Side-chain changes in a nanobody against RNA polymerase subunit sigma-70

The target is RNA polymerase subunit sigma-70 from Bacteroidota.

Target sequence: MPNLINNTSDTTLIALIKDGDSSAFRQLVDRYKDVSLSLAFSILKDSDIAEDALQESFLKVYKNIHKFRAKASFATWLYRIVVNTSIKEAMKMLKSDEALLLQLYYLSELSVKEIMLVTKFKRSKVKVTLHRGRENLRLVLGNILGEEIELLL

Starting nanobody, numbered sequentially along the chain: QVQLVESGGGLVQPGGSLRLSCAASGFTISLYSFAWFRQAPGKEREGVSWLNGFSGRTTYVDSVKDRFTISRHNANNTVYLQMNMLKPEDTAIYYCAAVDFLSKARAASEFDYWGQGTQVTVSS

Co-folded model of the target and the binder:
Amino acid sequence: MPNLINNTSDTTLIALIKDGDSSAFRQLVDRYKDVSLSLAFSILKDSDIAEDALQESFLKVYKNIHKFRAKASFATWLYRIVVNTSIKEAMKMLKSDEALLLQLYYLSELSVKEIMLVTKFKRSKVKVTLHRGRENLRLVLGNILGEEIELLL
Amino acid sequence: QVQLVESGGGLVQPGGSLRLSCAASGFTISLYSFAWFRQAPGKEREGVSWLNGFSGRTTYVDSVKDRFTISRHNANNTVYLQMNMLKPEDTAIYYCAAVDFLSKARAASEFDYWGQGTQVTVSS
Repeated sequence: MPNLINNTSDTTLIALIKDGDSSAFRQLVDRYKDVSLSLAFSILKDSDIAEDALQESFLKVYKNIHKFRAKASFATWLYRIVVNTSIKEAMKMLKSDEALLLQLYYLSELSVKEIMLVTKFKRSKVKVTLHRGRENLRLVLGNILGEEIELLL
Repeated sequence: QVQLVESGGGLVQPGGSLRLSCAASGFTISLYSFAWFRQAPGKEREGVSWLNGFSGRTTYVDSVKDRFTISRHNANNTVYLQMNMLKPEDTAIYYCAAVDFLSKARAASEFDYWGQGTQVTVSS
């Protein structure tokens, strides 16, 4: 059979993947792997951690491919998953209280009062730890798209 | 639909070498991660080596590090375990296992496909 790899669009590959074609998914992975790894590494600064974040990102893509709507490009959708996964991994590099409170406040969207109830921390500890956590997260994240980090923080 | 068949086991003297083969039929081998497990008489099945199908990274349990090498040969759809400097404590049934290449599997319970096993016996 002739090899048509370079002529296959993202739209065609995604349709094949939705029909259960696992080889089409590997092609999609291979197409974006280097760029996506560079993006994860720019955030995480560690190649082993970046490889792990990338593998998790493509697992999320695979599990959620049926939810992809062609209103934005596949690349845009993929890179958002890679960035969000990498930021979550970066939060794990913080002190345990900082990582916990940042996850509760920004990812679980709990109020300071709700965090006090869940953690048994006093209000002052919650506020100080969130402030310190945000500053330390900025140091870990380096130069990423400022708009997305500002929304997180 | 996928099948794993191990071969290459046998009896060998201490210090010898063996190469185990895991032939994968019904597979596109690049879509899977692989591992070798072993089970000695009276013991629990334990992991020996892992090949991450996503990254190509290989890892080993400390007791076999620098003696064993896991590898994948796409052309013949086979995974290998090269075992050098064999010791009597390496005596076990060796199993090939596979899981999809997106899964970060380590423990035996995380692998979906298993071969029948091949016996390795190291004795003087």

All structures and binding changes described here are computational predictions rather than experimental observations.

The first variant, K to R at position 104 in the binder's CDR3, is predicted to bind the target about as well as the starting design. Lysine rests against target Q55, and arginine extends this contact to target D52. The positive charge is conserved, but no salt bridge forms with the aspartate. The starting design remains the template, the best design so far, on which each new variant is built.

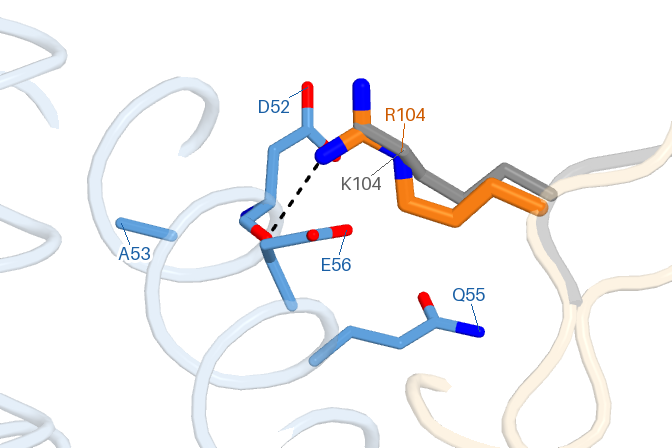
K to R at position 104, with the old side chain in gray, the new one in orange and target D52, A53, Q55 and E56 in blue. Throughout, dashed lines are the polar contacts of just the one model drawn; a bond that most other predictions lack is treated as absent in the text.

Combining L to F at position 31 with F to I at position 101 greatly weakens predicted binding. In the template, L31 of CDR1 lies against target S22, S23 and R26, while F101 of CDR3 covers target F25, R26 and V29 and hydrogen-bonds through its backbone to target Q55. The variant cannot be placed reliably on the target, and the effects of the two mutations cannot be separated here.

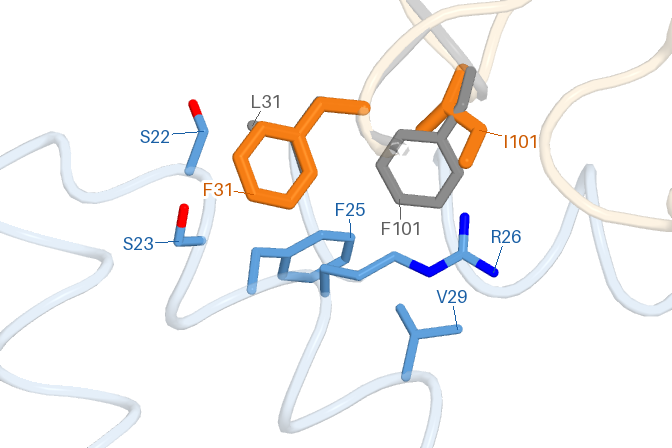
L to F at position 31 and F to I at position 101, laid onto the template's pose beside target S22, S23, F25, R26 and V29.

Following S to N at position 55 and K to R at position 104, the modelled complex is more stable. Binder S55, in CDR2, only grazes target K33 and E51, whereas the longer asparagine hydrogen-bonds to E51. Binder R104 now forms a salt bridge with target D52, and binder F54 gains a backbone hydrogen bond to target R26. Since arginine alone was neutral, the gain probably depends on the asparagine, by itself or together with R104. This variant becomes the template.

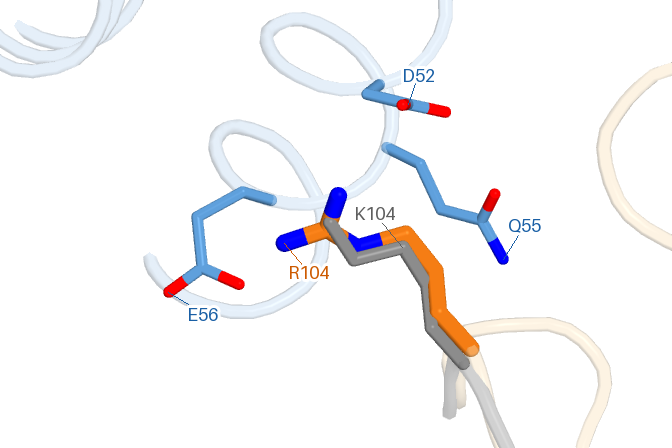
K to R at position 104, shown with target D52, Q55 and E56.

On its own, L to F at position 31 within CDR1 is predicted to strongly disfavor binding. The template's leucine contacts target S22 and R26, but with phenylalanine no dependable binding geometry emerges. Both residues are hydrophobic, so the ring's size or shape is the likely difficulty. This mutation may be enough to account for the earlier loss with the pair at positions 31 and 101.

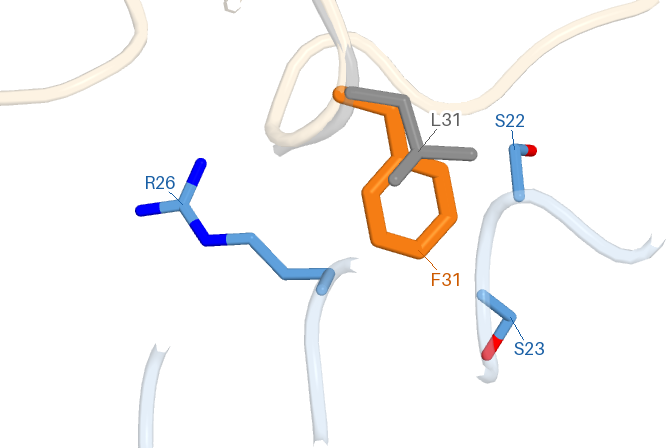
L to F at position 31, shown with target S22, S23 and R26.

Applied to the template, L to D at position 31 disfavors computed binding. Aspartate might seem a natural partner for target R26, yet it hardly reaches that residue and gives up leucine's contact with target S22. Binder F54 picks up target K33 but loses its backbone bond to R26, and binder F101 parts from target F25. A nearby opposite charge appears to be a poor substitute for leucine's packing.

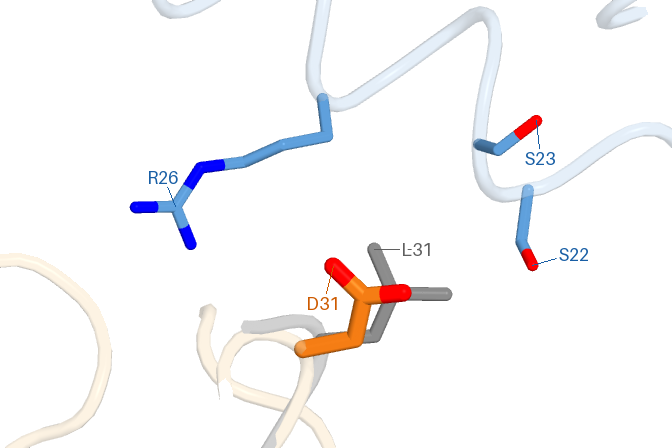
L to D at position 31, beside target S22, S23 and R26.

The variant with F to L at position 54 and R to P at position 57 is expected to bind far worse. In the template's CDR2, F54 nestles among target V29, L54, Q55 and F58, and R57 forms a salt bridge with target D52. Leucine offers less surface, while proline removes the charge and constrains the backbone. Either could be responsible, as the variant has no trustworthy pose to inspect.

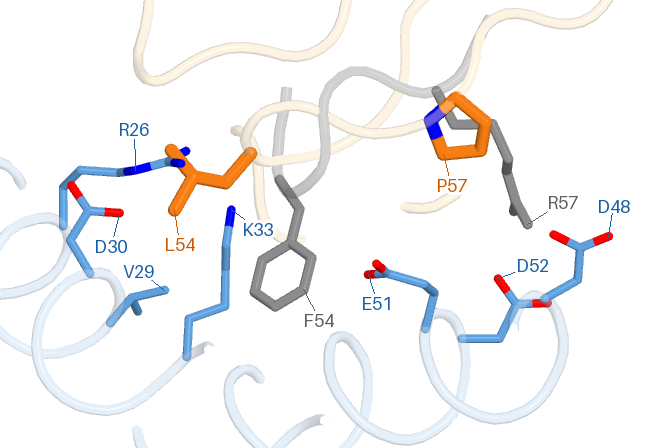
F to L at position 54 and R to P at position 57, laid onto the template's pose near target R26, V29, K33, D48 and D52.

Pairing F to S at position 54 with R to N at position 104 sharply weakens modelled binding. Serine is too small to fill the ring's place between target V29 and F58, and neutral asparagine cannot reproduce the salt bridge to target D52. These are inferences from the template, because the variant's placement is uncertain.

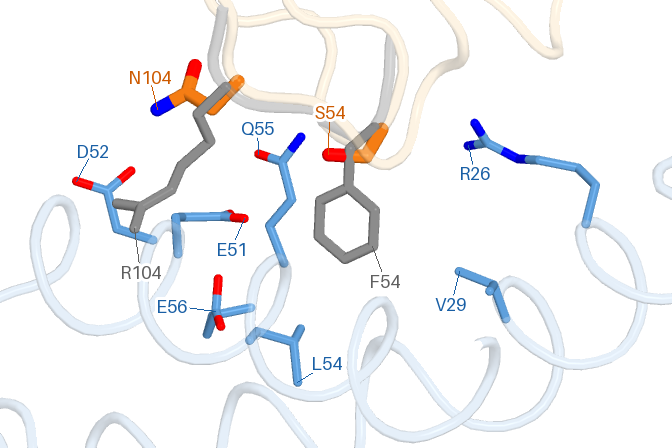
F to S at position 54 and R to N at position 104, overlaid on the template's pose with target V29, D52, L54 and Q55.

After F to K at position 54 and F to Q at position 101, the complex is predicted to be much less stable. The template's two rings both touch target V29, with binder F54 also meeting target F58 and binder F101 meeting target F25. Charged and polar replacements would suit this largely nonpolar surface poorly, although no reliable structure shows which matters more.

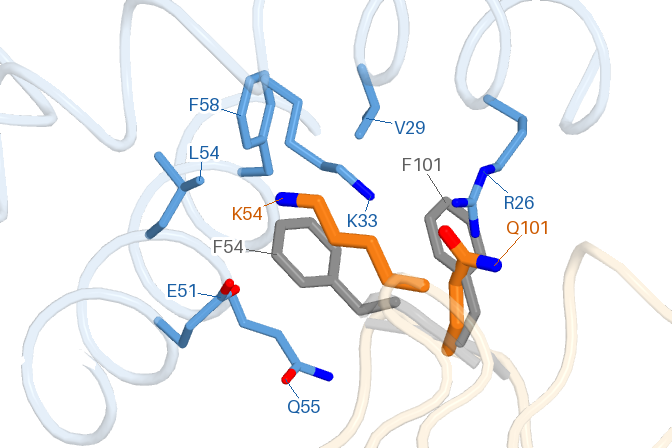
F to K at position 54 and F to Q at position 101, laid onto the template's pose with target R26, V29, L54, Q55 and F58.

Within CDR1, L to N at position 31 disfavors predicted binding. Asparagine trades leucine's packing against target S22 and R26 for a hydrogen bond to target S23. Meanwhile, the bonds from binder F54 to target R26 and from binder N55 to target E51 disappear. The new polar contact apparently does not repay these losses, and the results at this position suggest a preference for a medium-sized aliphatic residue.

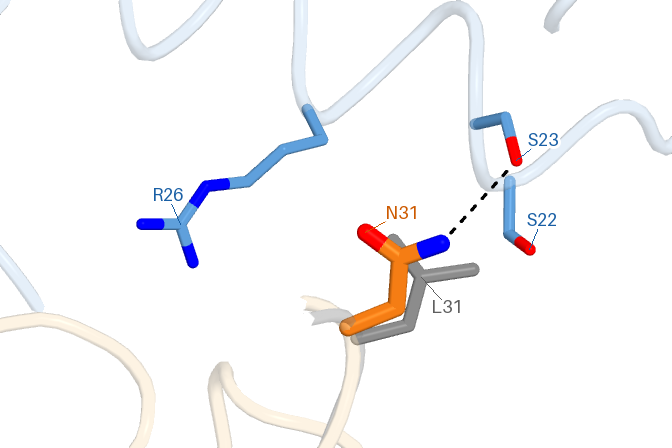
L to N at position 31, with target S22, S23 and R26.

Introduced into the template together, F to Y at position 54 and R to I at position 57 strongly disfavor computed binding. Tyrosine adds a hydroxyl to a ring that sits by target V29, L54 and F58, and isoleucine cannot form an ion pair with target D52. No convincing pose results, and the loss cannot be assigned to either mutation alone.

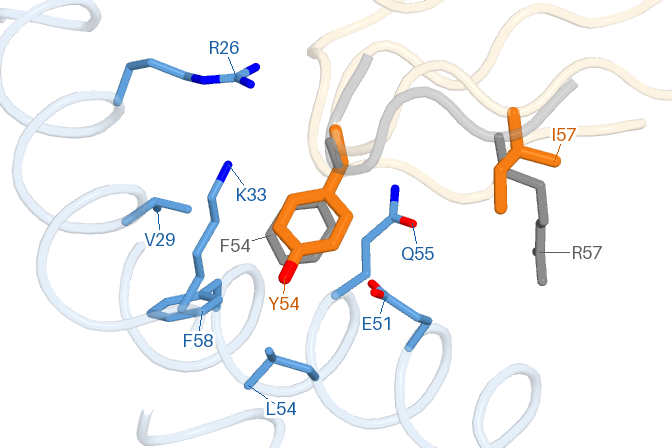
F to Y at position 54 and R to I at position 57, with target V29, K33, E51, L54, Q55 and F58.

The variant carrying S to E at position 30 and G to W at position 53 is predicted to bind far worse. Binder S30 in CDR1 and G53 in CDR2 both make backbone hydrogen bonds to target R26. A bulky indole in place of glycine could obstruct this close approach, but the variant's orientation is unresolved and the glutamate may also contribute.

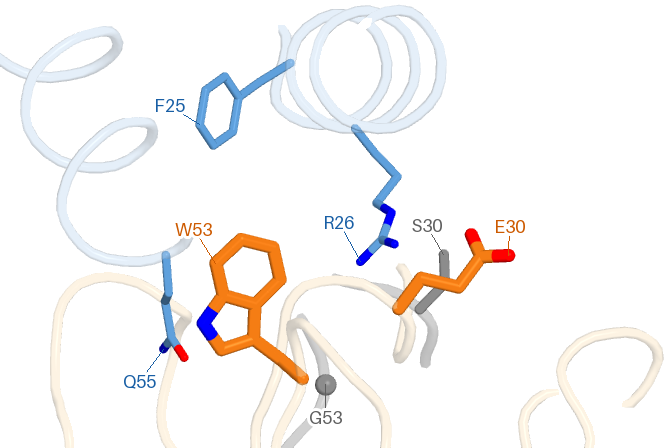
G to W at position 53 and S to E at position 30, with target F25, R26 and Q55.

The mutation L to I at position 102 improves predicted binding. In CDR3, isoleucine keeps leucine's contacts with target F25, F58 and L59 and its backbone bond to target Q55, but leaves target Y62. Binder F54 gains packing against target K33, while binder F101 loses its backbone bond to Q55. Branching nearer the backbone may fit this hydrophobic patch better, though the contacts do not clearly explain the gain. The template now carries N55, I102 and R104.

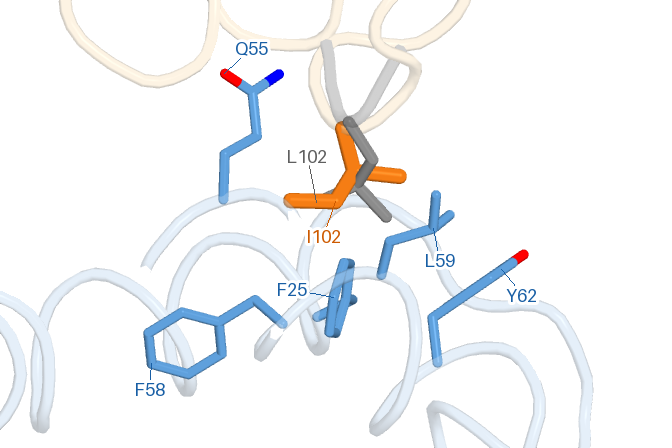
L to I at position 102, among target F25, Q55, F58, L59 and Y62.

Following S to I at position 30 and R to K at position 104, the computed complex is far less stable. Binder S30 only brushes target R26 in this template, whereas I30 makes a backbone hydrogen bond to it. Lysine lies along target D52, Q55 and E56 and bonds to the backbone of D52, but arginine's salt bridge is gone. That loss may matter, although so large a drop is not obvious from the contacts.

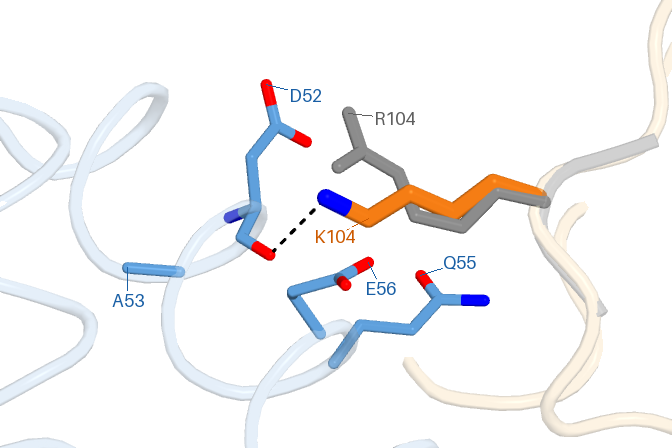
R to K at position 104, with target D52, A53, Q55 and E56.

Within the binding loops, S to D at position 30 together with R to K at position 104 has a roughly neutral influence on predicted binding. Binder D30 makes a backbone bond to target R26, and lysine again bonds to the backbone of target D52, this time also forming a salt bridge with target E56. Backbone bonds from binder F54 to target R26 and from binder S103 to target Q55 are lost. Only position 30 distinguishes this variant from the previous one, so aspartate is preferred to isoleucine there when K104 is present. The template is unchanged.

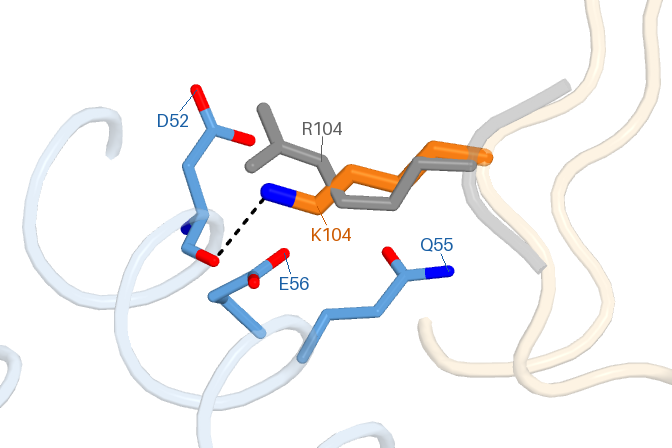
R to K at position 104, beside target D52, Q55 and E56.

Applied to the template, I to W at position 102 disfavors modelled binding. Tryptophan retains target F25 and the backbone bond to target Q55, but exchanges target F58 and L59 for S22 and Y62. Binder F54 also loses its packing against target K33, and binder N55 its bond to target E51. The indole seems too large for the site that leucine and isoleucine both occupy.

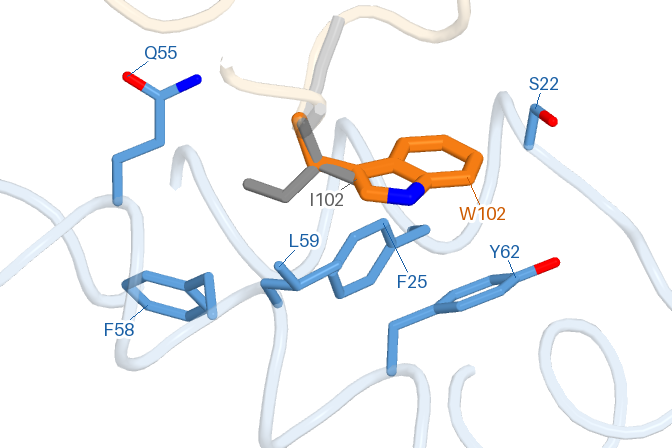
I to W at position 102, with target S22, F25, Q55, F58, L59 and Y62.

The variant with F to W at position 54 is expected to bind the target far worse. Tryptophan still touches target V29, L54, Q55 and F58 and adds a hydrogen bond to target E51, but the contacts with target R26 and K33 vanish. Although binder I102 gains target Y62, binder N52 and N55 lose their bonds to target Q55 and E51, respectively, and binder F101 leaves V29. The larger ring probably displaces its neighbors and competes with N55 for the glutamate.

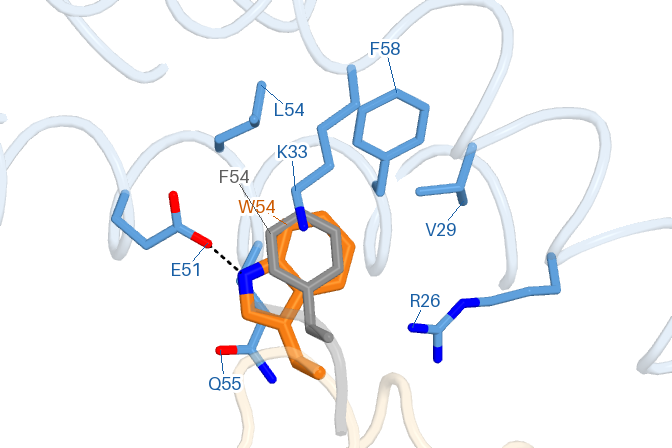
F to W at position 54, among target R26, V29, K33, E51, L54, Q55 and F58.

The mutation F to W at position 101 weakens predicted binding. Tryptophan meets the same target residues as phenylalanine, namely F25, R26 and V29. The difference appears at binder F54, which loses its backbone bond to R26 and its packing against V29. Because the two rings share these partners, enlarging one plausibly unsettles the other.

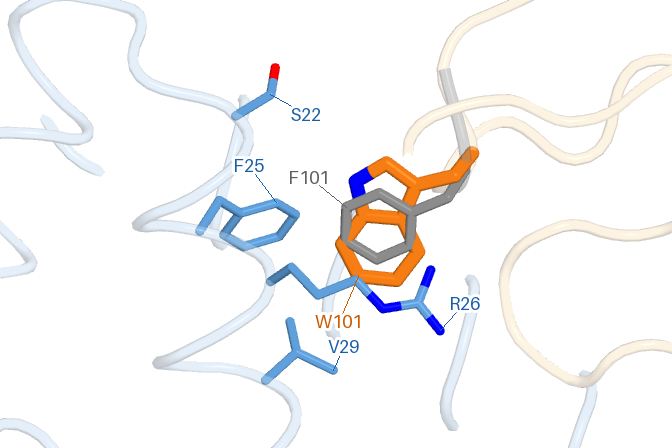
F to W at position 101, with target S22, F25, R26 and V29.

The best design overall combines S to N at position 55, L to I at position 102 and K to R at position 104. It is predicted to bind far better than the starting nanobody, with moderate confidence in the modelled interface.

Final sequence: QVQLVESGGGLVQPGGSLRLSCAASGFTISLYSFAWFRQAPGKEREGVSWLNGFNGRTTYVDSVKDRFTISRHNANNTVYLQMNMLKPEDTAIYYCAAVDFISRARAASEFDYWGQGTQVTVSS

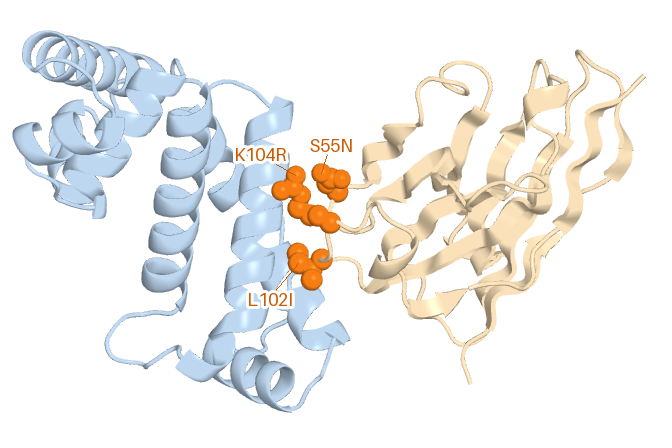
The whole final complex, with the target in pale blue, the binder in pale orange and the side chains that differ from the start as orange spheres.

The predictions favor a binder that covers the target's helical patch of F25, V29, L54, F58 and L59 with closely fitted hydrophobic side chains: phenylalanine at binder positions 54 and 101, and isoleucine at 102. At binder position 31, beside target S22, S23 and R26, leucine is preferred to the aromatic, acidic and amide alternatives tried.

Around this core, they favor hydrogen-bond donors and positive charges facing the target's acidic residues, with binder N55 at target E51, binder R104 at target D52, and binder R57 at target D48 and D52. Binder N52 and the CDR3 backbone bond to target Q55, and the backbone at binder G53 and F54 bonds to target R26. The case for keeping G53 and R57 is less direct, since each is changed only alongside another mutation.

The changes to avoid, according to the predictions, are tryptophan at binder positions 54, 101 or 102, phenylalanine or a small polar residue at 31, and combinations that replace F54 or give up the salt bridge at 57 or 104. On this surface, a new contact is seldom expected to help if it costs neighboring residues theirs.